A binder for this site had to satisfy several kinds of chemistry at once: exposed backbone along a strand, a patch of nonpolar side chains, and charges of both signs around them. The target was an ABM domain-containing protein from Cladophialophora, and the starting design was a helical minibinder of 83 residues. All structures and binding effects described here were predicted, and none was measured.

Target sequence: MSKALQIPHEGITFHVTYKIDPSNVDKFIEALRPAWEATCNMPECIYFDVFHFSSEPGTFRITEVWNRDMEWIEENHVAKDHYQRYRNAIGSIVLKREFEILDRLQKWSIVKKGYLEGSVKTKDEL

Starting design: MTDEEKNAQNDAREAKAKEKQDLVQEQINVLRDIVIANGNSEELKEAFQKASQALDKIDTKLDRDIYYSYKRKKKIQREAEAQ

Predicted structure:
């Protein structure tokens, strides 16, 4: 395997899972939107995705891959207004929060070229 | 202290932080229901928001403890694989 396929060791991958009462799903999404927009502008966040559990309505999982460690993320992202506003906005509706750090098995990863186009399309745009 | 002993200490710290998070989250969920039942008065909403901010600090502490536990385990794994 060539060195070009190796990913630097110092990044971090994690899940944050939120349980929200289904009646507050719209509030959660609208609170997340500005934090997501700010995160999109950070080149250090190299992957960000949001999942909803159809088997457990109101449960969301956010998966993030960063090319910086946790100390950097705390200082440059978590401590900043864009993230703190998000945390304040969802604090009233979160029933449970879990945080998990994961090791990527990098050789198993694949992302197809049109992936993000599907993730932002509305029904009218399909 | 050996890496194994440090790992055990980190695990205990993480478990204690998780127990605290669970306890405080349960009480905040009960408080939320009380605030809603009382018409979401501005005074009650402000008090609840402060409590939620305290939980956010507890969440942050747990994330840190999880991170340091992870780092210790990775160090042990790398050393085992390097031999």

The binder's first helix lay against the target backbone from Ser92 to Arg97. Its second helix ran past the target's Arg87 and Arg97 to the nonpolar Ile12, Met70, Phe99 and Ile101. Each variant was made from, and compared with, the template, meaning the best design up to that point. Below, swaps are always in the binder, and residues in three-letter code are the target's unless assigned to the binder.

The first variant changed phenylalanine 48 to aspartate and tyrosine 67 to valine. The phenylalanine had rested on Ser92, while the tyrosine had covered Ile12, Met70 and Ile101 and hydrogen-bonded to Glu71. The calculation strongly disfavored the pair. No reliable binding pose emerged, perhaps because aromatic surface had been removed from both ends of the interface.

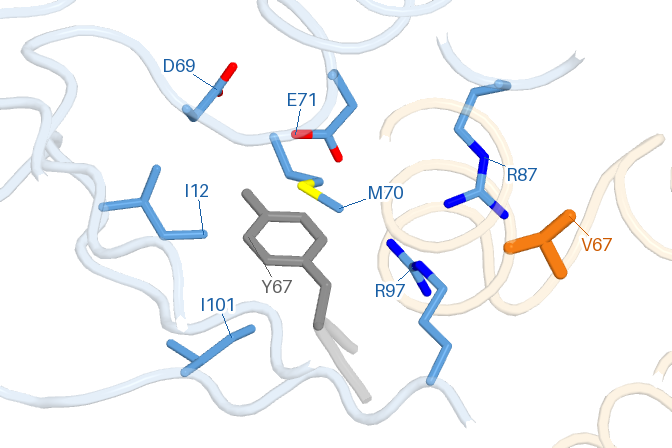
Tyrosine 67 to valine, laid onto the earlier pose near Ile12, Met70 and Ile101, with the old side chain gray, the new one orange and target residues blue. In every panel, a dashed line is a polar contact in that particular model; the description keeps to bonds found in a majority of the models.

Another variant combined arginine 32 to glutamine, aspartate 63 to phenylalanine and tyrosine 67 to phenylalanine. The arginine had hydrogen-bonded to the backbone of Ser92 and Val94, the aspartate had paired with Arg97, and the tyrosine hydroxyl had reached Glu71. This set was strongly disfavored. Its placement was too uncertain to read contacts from, although each swap plausibly weakened or removed a polar anchor.

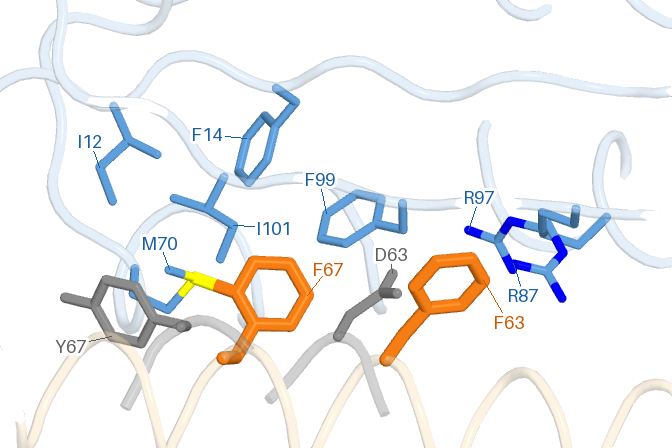
Tyrosine 67 to phenylalanine and aspartate 63 to phenylalanine, with Met70, Arg97, Phe99 and Ile101.

The swap of glutamine 49 to methionine altered a second-helix residue with no persistent target contact. The calculation favored it, and it entered the template. The methionine only grazed Asn88 and Ser92, but the binder's Gln53 now met Asn88 and its Asp59 paired with Arg97, while its Gln21 lost a backbone hydrogen bond. A small resettling of the interface may have mattered more than the methionine's own contacts.

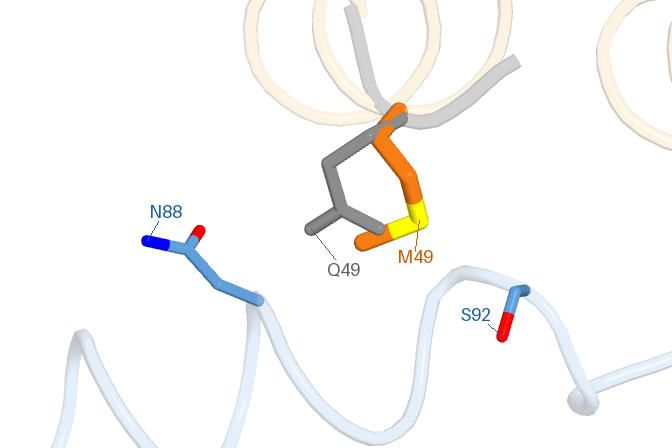
Glutamine 49 to methionine, beside Asn88 and Ser92.

Aspartate 59 to tyrosine was tested with arginine 64 to alanine. The aspartate had formed salt bridges with Arg87 and Arg97, and the arginine with Glu74. The variant was disfavored. The tyrosine lay against Arg97 and hydrogen-bonded to its backbone, while the alanine reached nothing, so the new contacts apparently did not repay the lost charge pairing.

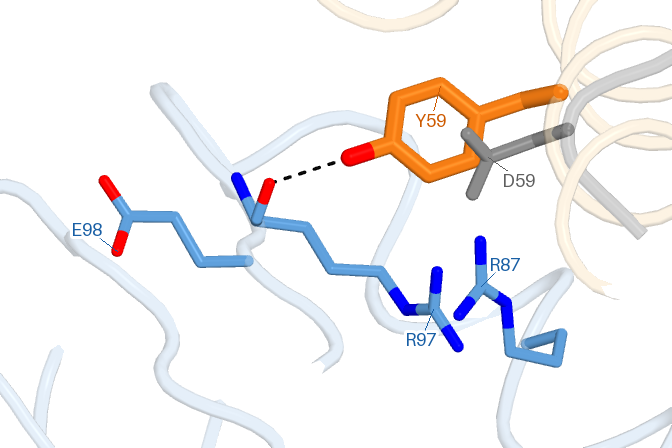
Aspartate 59 to tyrosine, near Arg87 and Arg97.

Isoleucine 28 to leucine, asparagine 29 to arginine and tyrosine 67 to arginine came together. The original residues had, respectively, brushed Gly91, hydrogen-bonded to the Leu95 backbone and covered the nonpolar patch. The calculation strongly disfavored the result. The leucine changed little, and the arginine at 67 found Glu74 but left Ile12. Position 29 lost its hydrogen bond, and the binder's Gln25 shifted from Val94 to Arg97. A disturbed hold on the strand and a charge on the nonpolar patch could both have contributed.

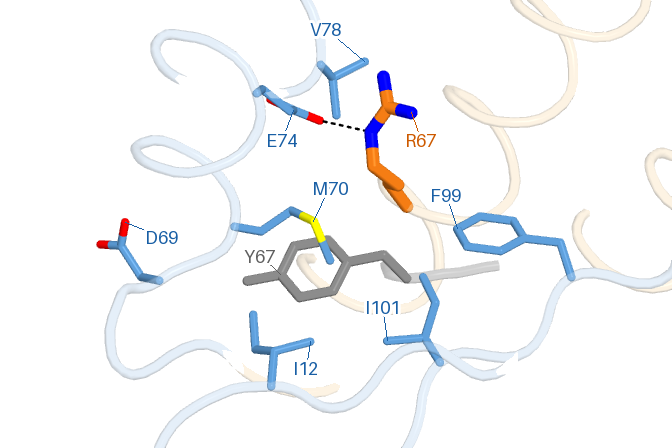
Tyrosine 67 to arginine, among Ile12, Met70, Glu74, Phe99 and Ile101.

Aspartate 63 to isoleucine, made alone, replaced a residue that had paired with Arg97 and leaned on Phe99. It was strongly disfavored. The isoleucine packed against Met70 and Phe99, but the salt bridge was gone. Despite its nonpolar neighbors, this position seemed to need a carboxylate placed to meet Arg97.

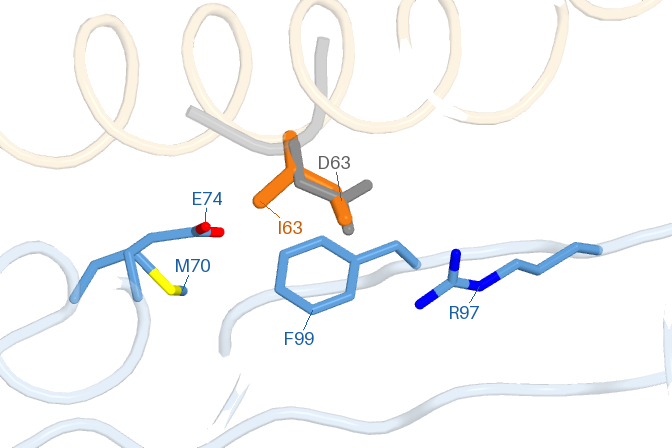
Aspartate 63 to isoleucine, with Met70, Arg97 and Phe99.

Aromatic rings were introduced by glutamine 25 to phenylalanine, methionine 49 to tryptophan and aspartate 59 to tyrosine. The glutamine had hydrogen-bonded to the Val94 backbone, the methionine had lain close to Asn88 and Ser92, and the aspartate had bridged Arg87 and Arg97. The calculation strongly disfavored this combination. All the rings found partners: the phenylalanine along Val94 to Arg97, the tryptophan on Asn88 and the tyrosine on Arg97. That packing probably could not replace the Val94 hydrogen bond and the salt bridges.

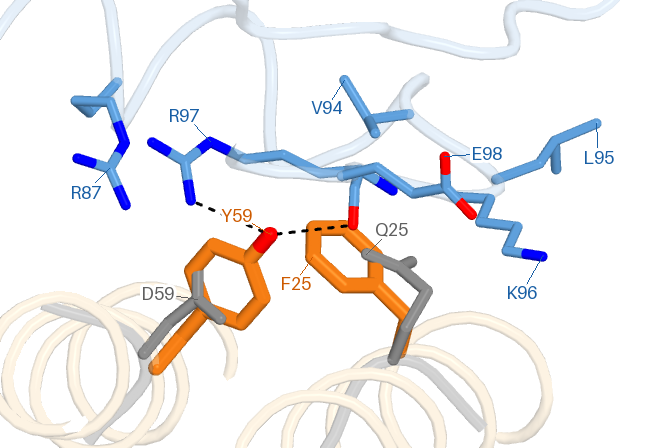
Glutamine 25 to phenylalanine and aspartate 59 to tyrosine, alongside Arg87 and the stretch from Val94 to Glu98.

Arginine 78 to lysine changed a residue near the end of the second helix that had touched His9. The calculation was indifferent, and the template was retained. The lysine made no lasting contact, suggesting that this peripheral interaction contributed little.

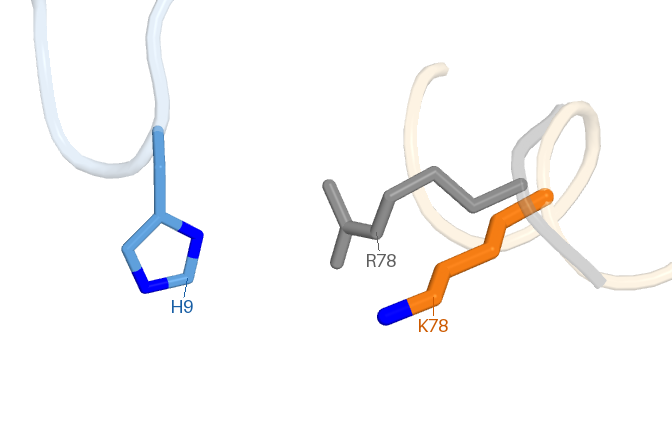
Arginine 78 to lysine, near His9.

Aspartate 56 to isoleucine was paired with serine 69 to isoleucine. The aspartate had formed a salt bridge with Arg87, whereas the serine had no regular partner on the target. The pair was favored and became the template. The isoleucine at 56 packed on Arg87, whose long side chain offers nonpolar surface as well as charge, and the binder's Gln77 and Glu81 reached Met1. The isoleucine at 69 stayed off the target but might have stabilized the helix, so the credit could not be divided.

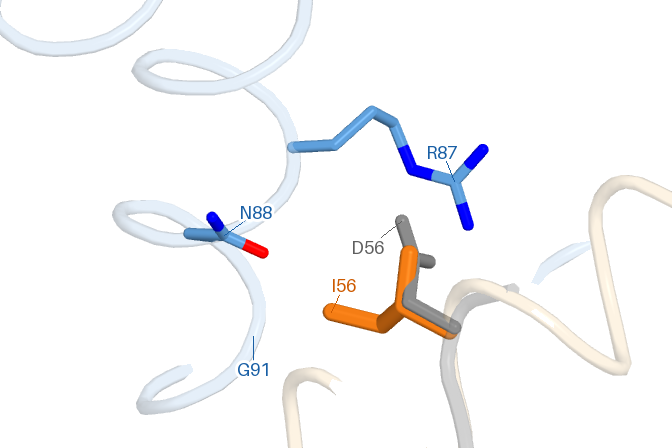
Aspartate 56 to isoleucine, with Arg87, Asn88 and Gly91.

Aspartate 63 to glutamate and glutamine 77 to glutamate affected, respectively, the contacts with Arg97 and Phe99 and the contact with Met1. The calculation came out strongly against them. The glutamate at 63 lay on Phe99 and Ile101 without pairing with Arg97, and the Met1 contacts disappeared. Although the second swap clouded the comparison, side-chain length appeared to matter at 63 as well as charge.

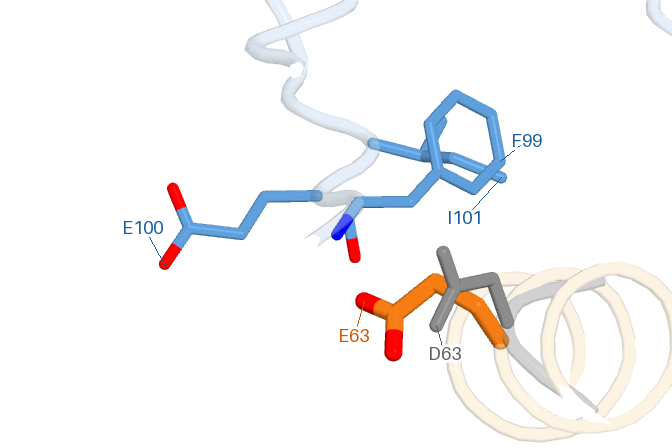
Aspartate 63 to glutamate, with the old binder laid onto the new pose beside Phe99 and Ile101.

Arginine 32 to glutamate accompanied phenylalanine 48 to leucine. In this template the arginine hydrogen-bonded to the backbone of Gly91, Ser92 and Val94, and the phenylalanine rested on Ser92. These swaps were disfavored. The glutamate merely touched Ser92, and the leucine fell out of contact. A carboxylate cannot donate hydrogen bonds to backbone carbonyls, which likely explained part of the loss.

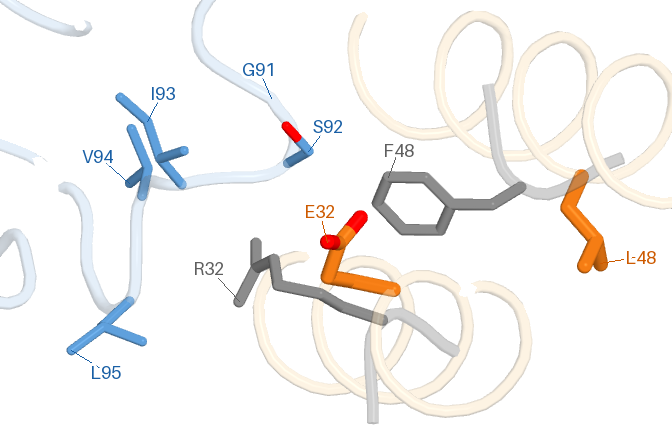
Arginine 32 to glutamate and phenylalanine 48 to leucine, facing Gly91, Ser92 and Val94.

The next variant carried serine 52 to tyrosine, isoleucine 56 to leucine and tyrosine 68 to lysine. The serine had hardly reached Gly91, the isoleucine had lain on Arg87, and the tyrosine had hydrogen-bonded to Glu71. Favored by the calculation, this variant became the template. The new tyrosine packed against Arg87 and Gly91 and hydrogen-bonded to the Arg87 backbone. The leucine stayed on Arg87, the lysine made no stable contact, and the binder's Met49 settled on Asn88. Since glycine leaves open space on a helix surface, a ring filling that space was a plausible source of the gain.

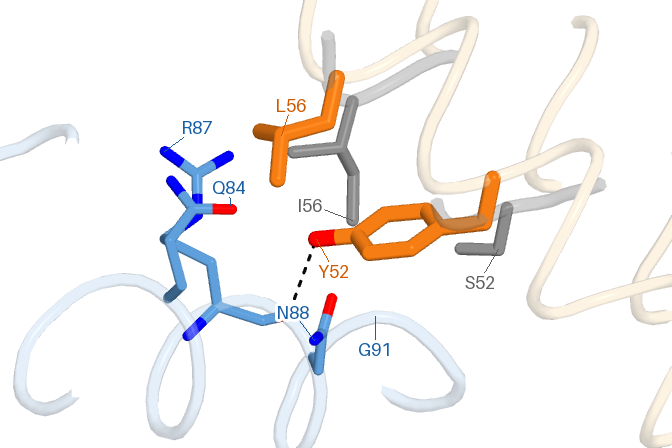
Isoleucine 56 to leucine and serine 52 to tyrosine, with Gln84, Arg87, Asn88 and Gly91.

Lysine 20 to glutamine, tyrosine 52 to serine and isoleucine 69 to serine followed. Only the tyrosine had engaged the target, at Arg87 and Gly91. The variant was strongly disfavored. None of the new residues held a contact, which pointed to the missing ring, though indirect effects of the other swaps remained possible.

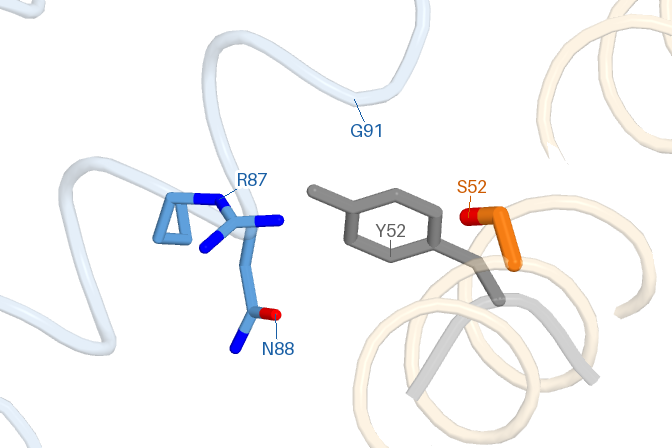
Tyrosine 52 to serine, opposite Arg87, Asn88 and Gly91.

Arginine 32 to glutamate was then combined with arginine 64 to lysine and tyrosine 70 to histidine. The original residues had bonded to the Val94 backbone, Glu74 and Asp103, respectively, and the tyrosine had also covered Ile101. The calculation strongly disfavored the set. It found no dependable pose, possibly because widely separated anchors had been disturbed together.

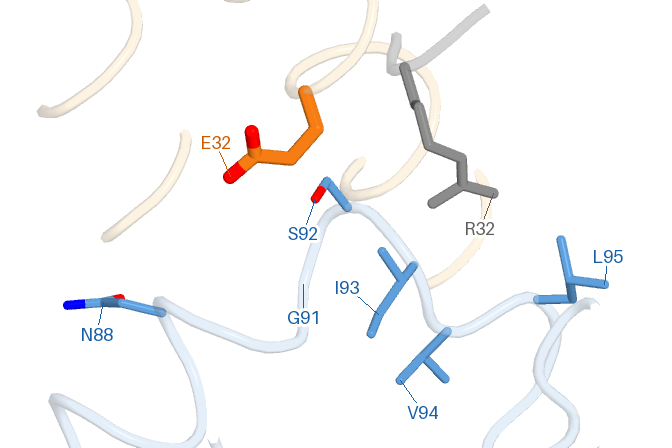
Arginine 32 to glutamate, near Gly91, Ser92 and Val94.

Tyrosine 67 to histidine and lysine 74 to tyrosine replaced the ring over Ile12, Met70 and Ile101 and the salt-bridge partner of Asp103. This pair was disfavored. The histidine kept those contacts and added Asp69, while the new tyrosine turned to His9. The smaller, more polar ring may have covered the patch less well, and the lost salt bridge may have added to the cost.

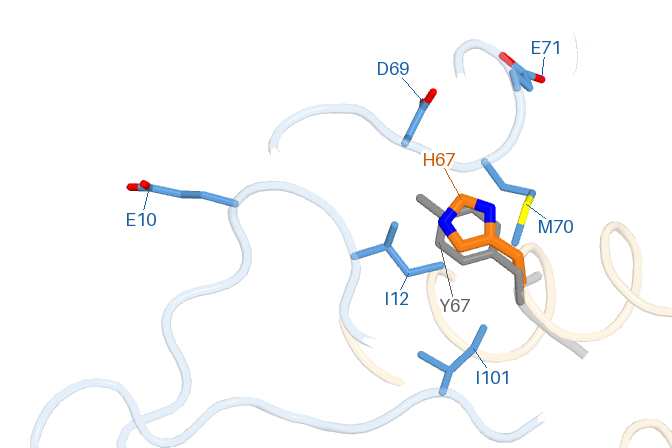
Tyrosine 67 to histidine, with Ile12, Asp69, Met70 and Ile101.

In the first helix, lysine 18 to arginine, valine 24 to isoleucine and glutamine 27 to leucine were made together. The lysine had skimmed Phe99 and Glu100, and the others had no consistent contact. The calculation neither favored nor disfavored them, so the template stood. The arginine hydrogen-bonded to the Phe99 backbone, apparently to little net effect, and the other new residues stayed off the target.

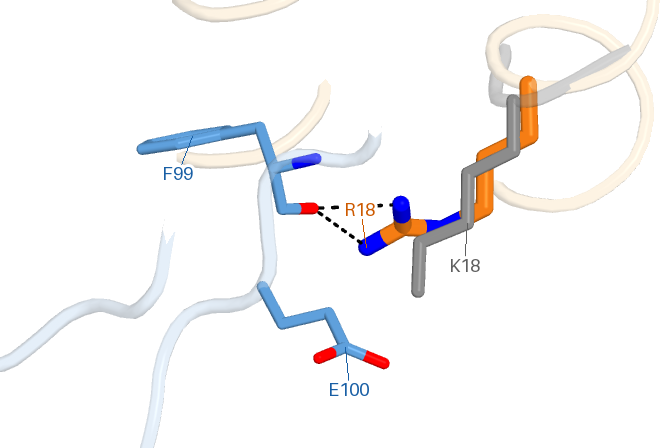
Lysine 18 to arginine, beside Phe99 and Glu100.

Leucine 56 to tryptophan and aspartate 63 to arginine changed the residues that had packed on Arg87 and paired with Arg97. The calculation disfavored the combination. The tryptophan extended to Val78, and the new arginine paired with Glu74, against which the binder's Arg64 no longer packed. Competition for Glu74 and the loss of the Arg97 bridge were likely costs.

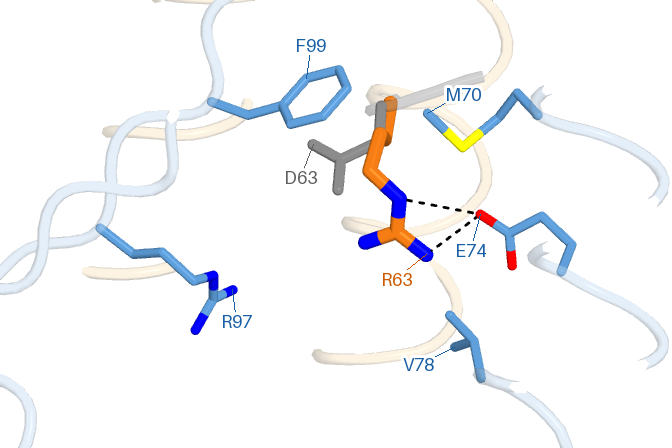
Aspartate 63 to arginine, with Glu74, Arg97 and Phe99.

Arginine 32 to leucine was tried with tyrosine 52 to glutamine. The arginine had bonded to the Val94 backbone, and the tyrosine had lain over Arg87 and Gly91. The variant was disfavored. The leucine only packed on Ser92. The glutamine hydrogen-bonded to the backbone of Asn88 and Ser92 but left Arg87, and the binder's Phe48 and Met49 lost packing nearby. The new bonds seemingly did not make up for these losses.

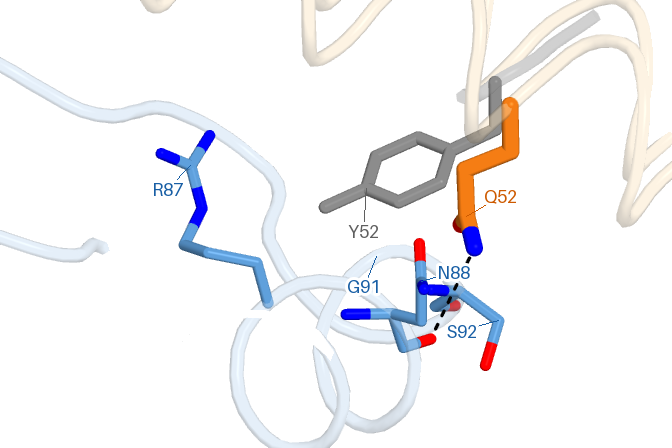
Tyrosine 52 to glutamine, among Arg87, Asn88, Gly91 and Ser92.

Lysine 74 to arginine kept the charge of a residue that had paired with Asp103. The calculation showed no clear preference, and the template was unchanged. The arginine instead packed on Ile7 and hydrogen-bonded to its backbone, apparently an even trade.

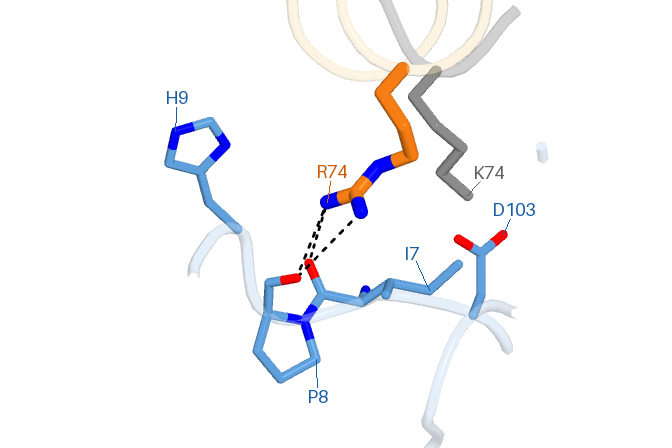
Lysine 74 to arginine, near Ile7, His9 and Asp103.

The best design overall carried glutamine 49 to methionine, serine 52 to tyrosine, aspartate 56 to leucine (by way of isoleucine), tyrosine 68 to lysine and serine 69 to isoleucine. The calculation strongly favored it over the starting design and modelled its interface with confidence.

Final design: MTDEEKNAQNDAREAKAKEKQDLVQEQINVLRDIVIANGNSEELKEAFMKAYQALLKIDTKLDRDIYKIYKRKKKIQREAEAQ

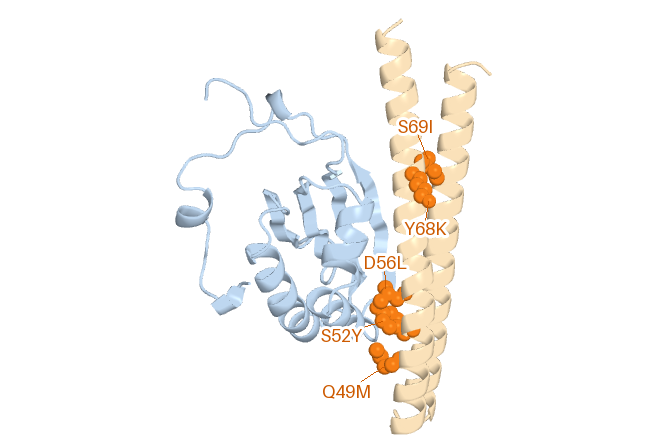
The whole final complex, with the target pale blue, the binder pale orange and the side chains that differ from the start as orange spheres.

For this target, the predictions favored hydrogen-bond donors facing the Val94 and Leu95 backbone, supplied by the binder's Gln25, Asn29 and Arg32. Over the target's Arg87, Asn88, Gly91 and Ser92, they favored sizeable uncharged side chains: the binder's Phe48, Met49, Tyr52 and Leu56. In the center they favored matched charges, with the binder's Asp59 and Asp63 meeting Arg97 and its Arg64 meeting Glu74. The binder's Ile66, Tyr67 and Tyr70 covered the nonpolar patch around Ile101, while position 74 accepted lysine or arginine.

Many of these preferences were inferred from combined swaps, and the most direct warning was against replacing the binder's Asp63. The predictions also argued against removing its Arg32, replacing the tyrosines at 52 and 67, or exchanging the polar anchors at 25 and 59 for aromatic bulk. Added packing was favored where it left the strand hydrogen bonds and the Arg97 salt bridges in place.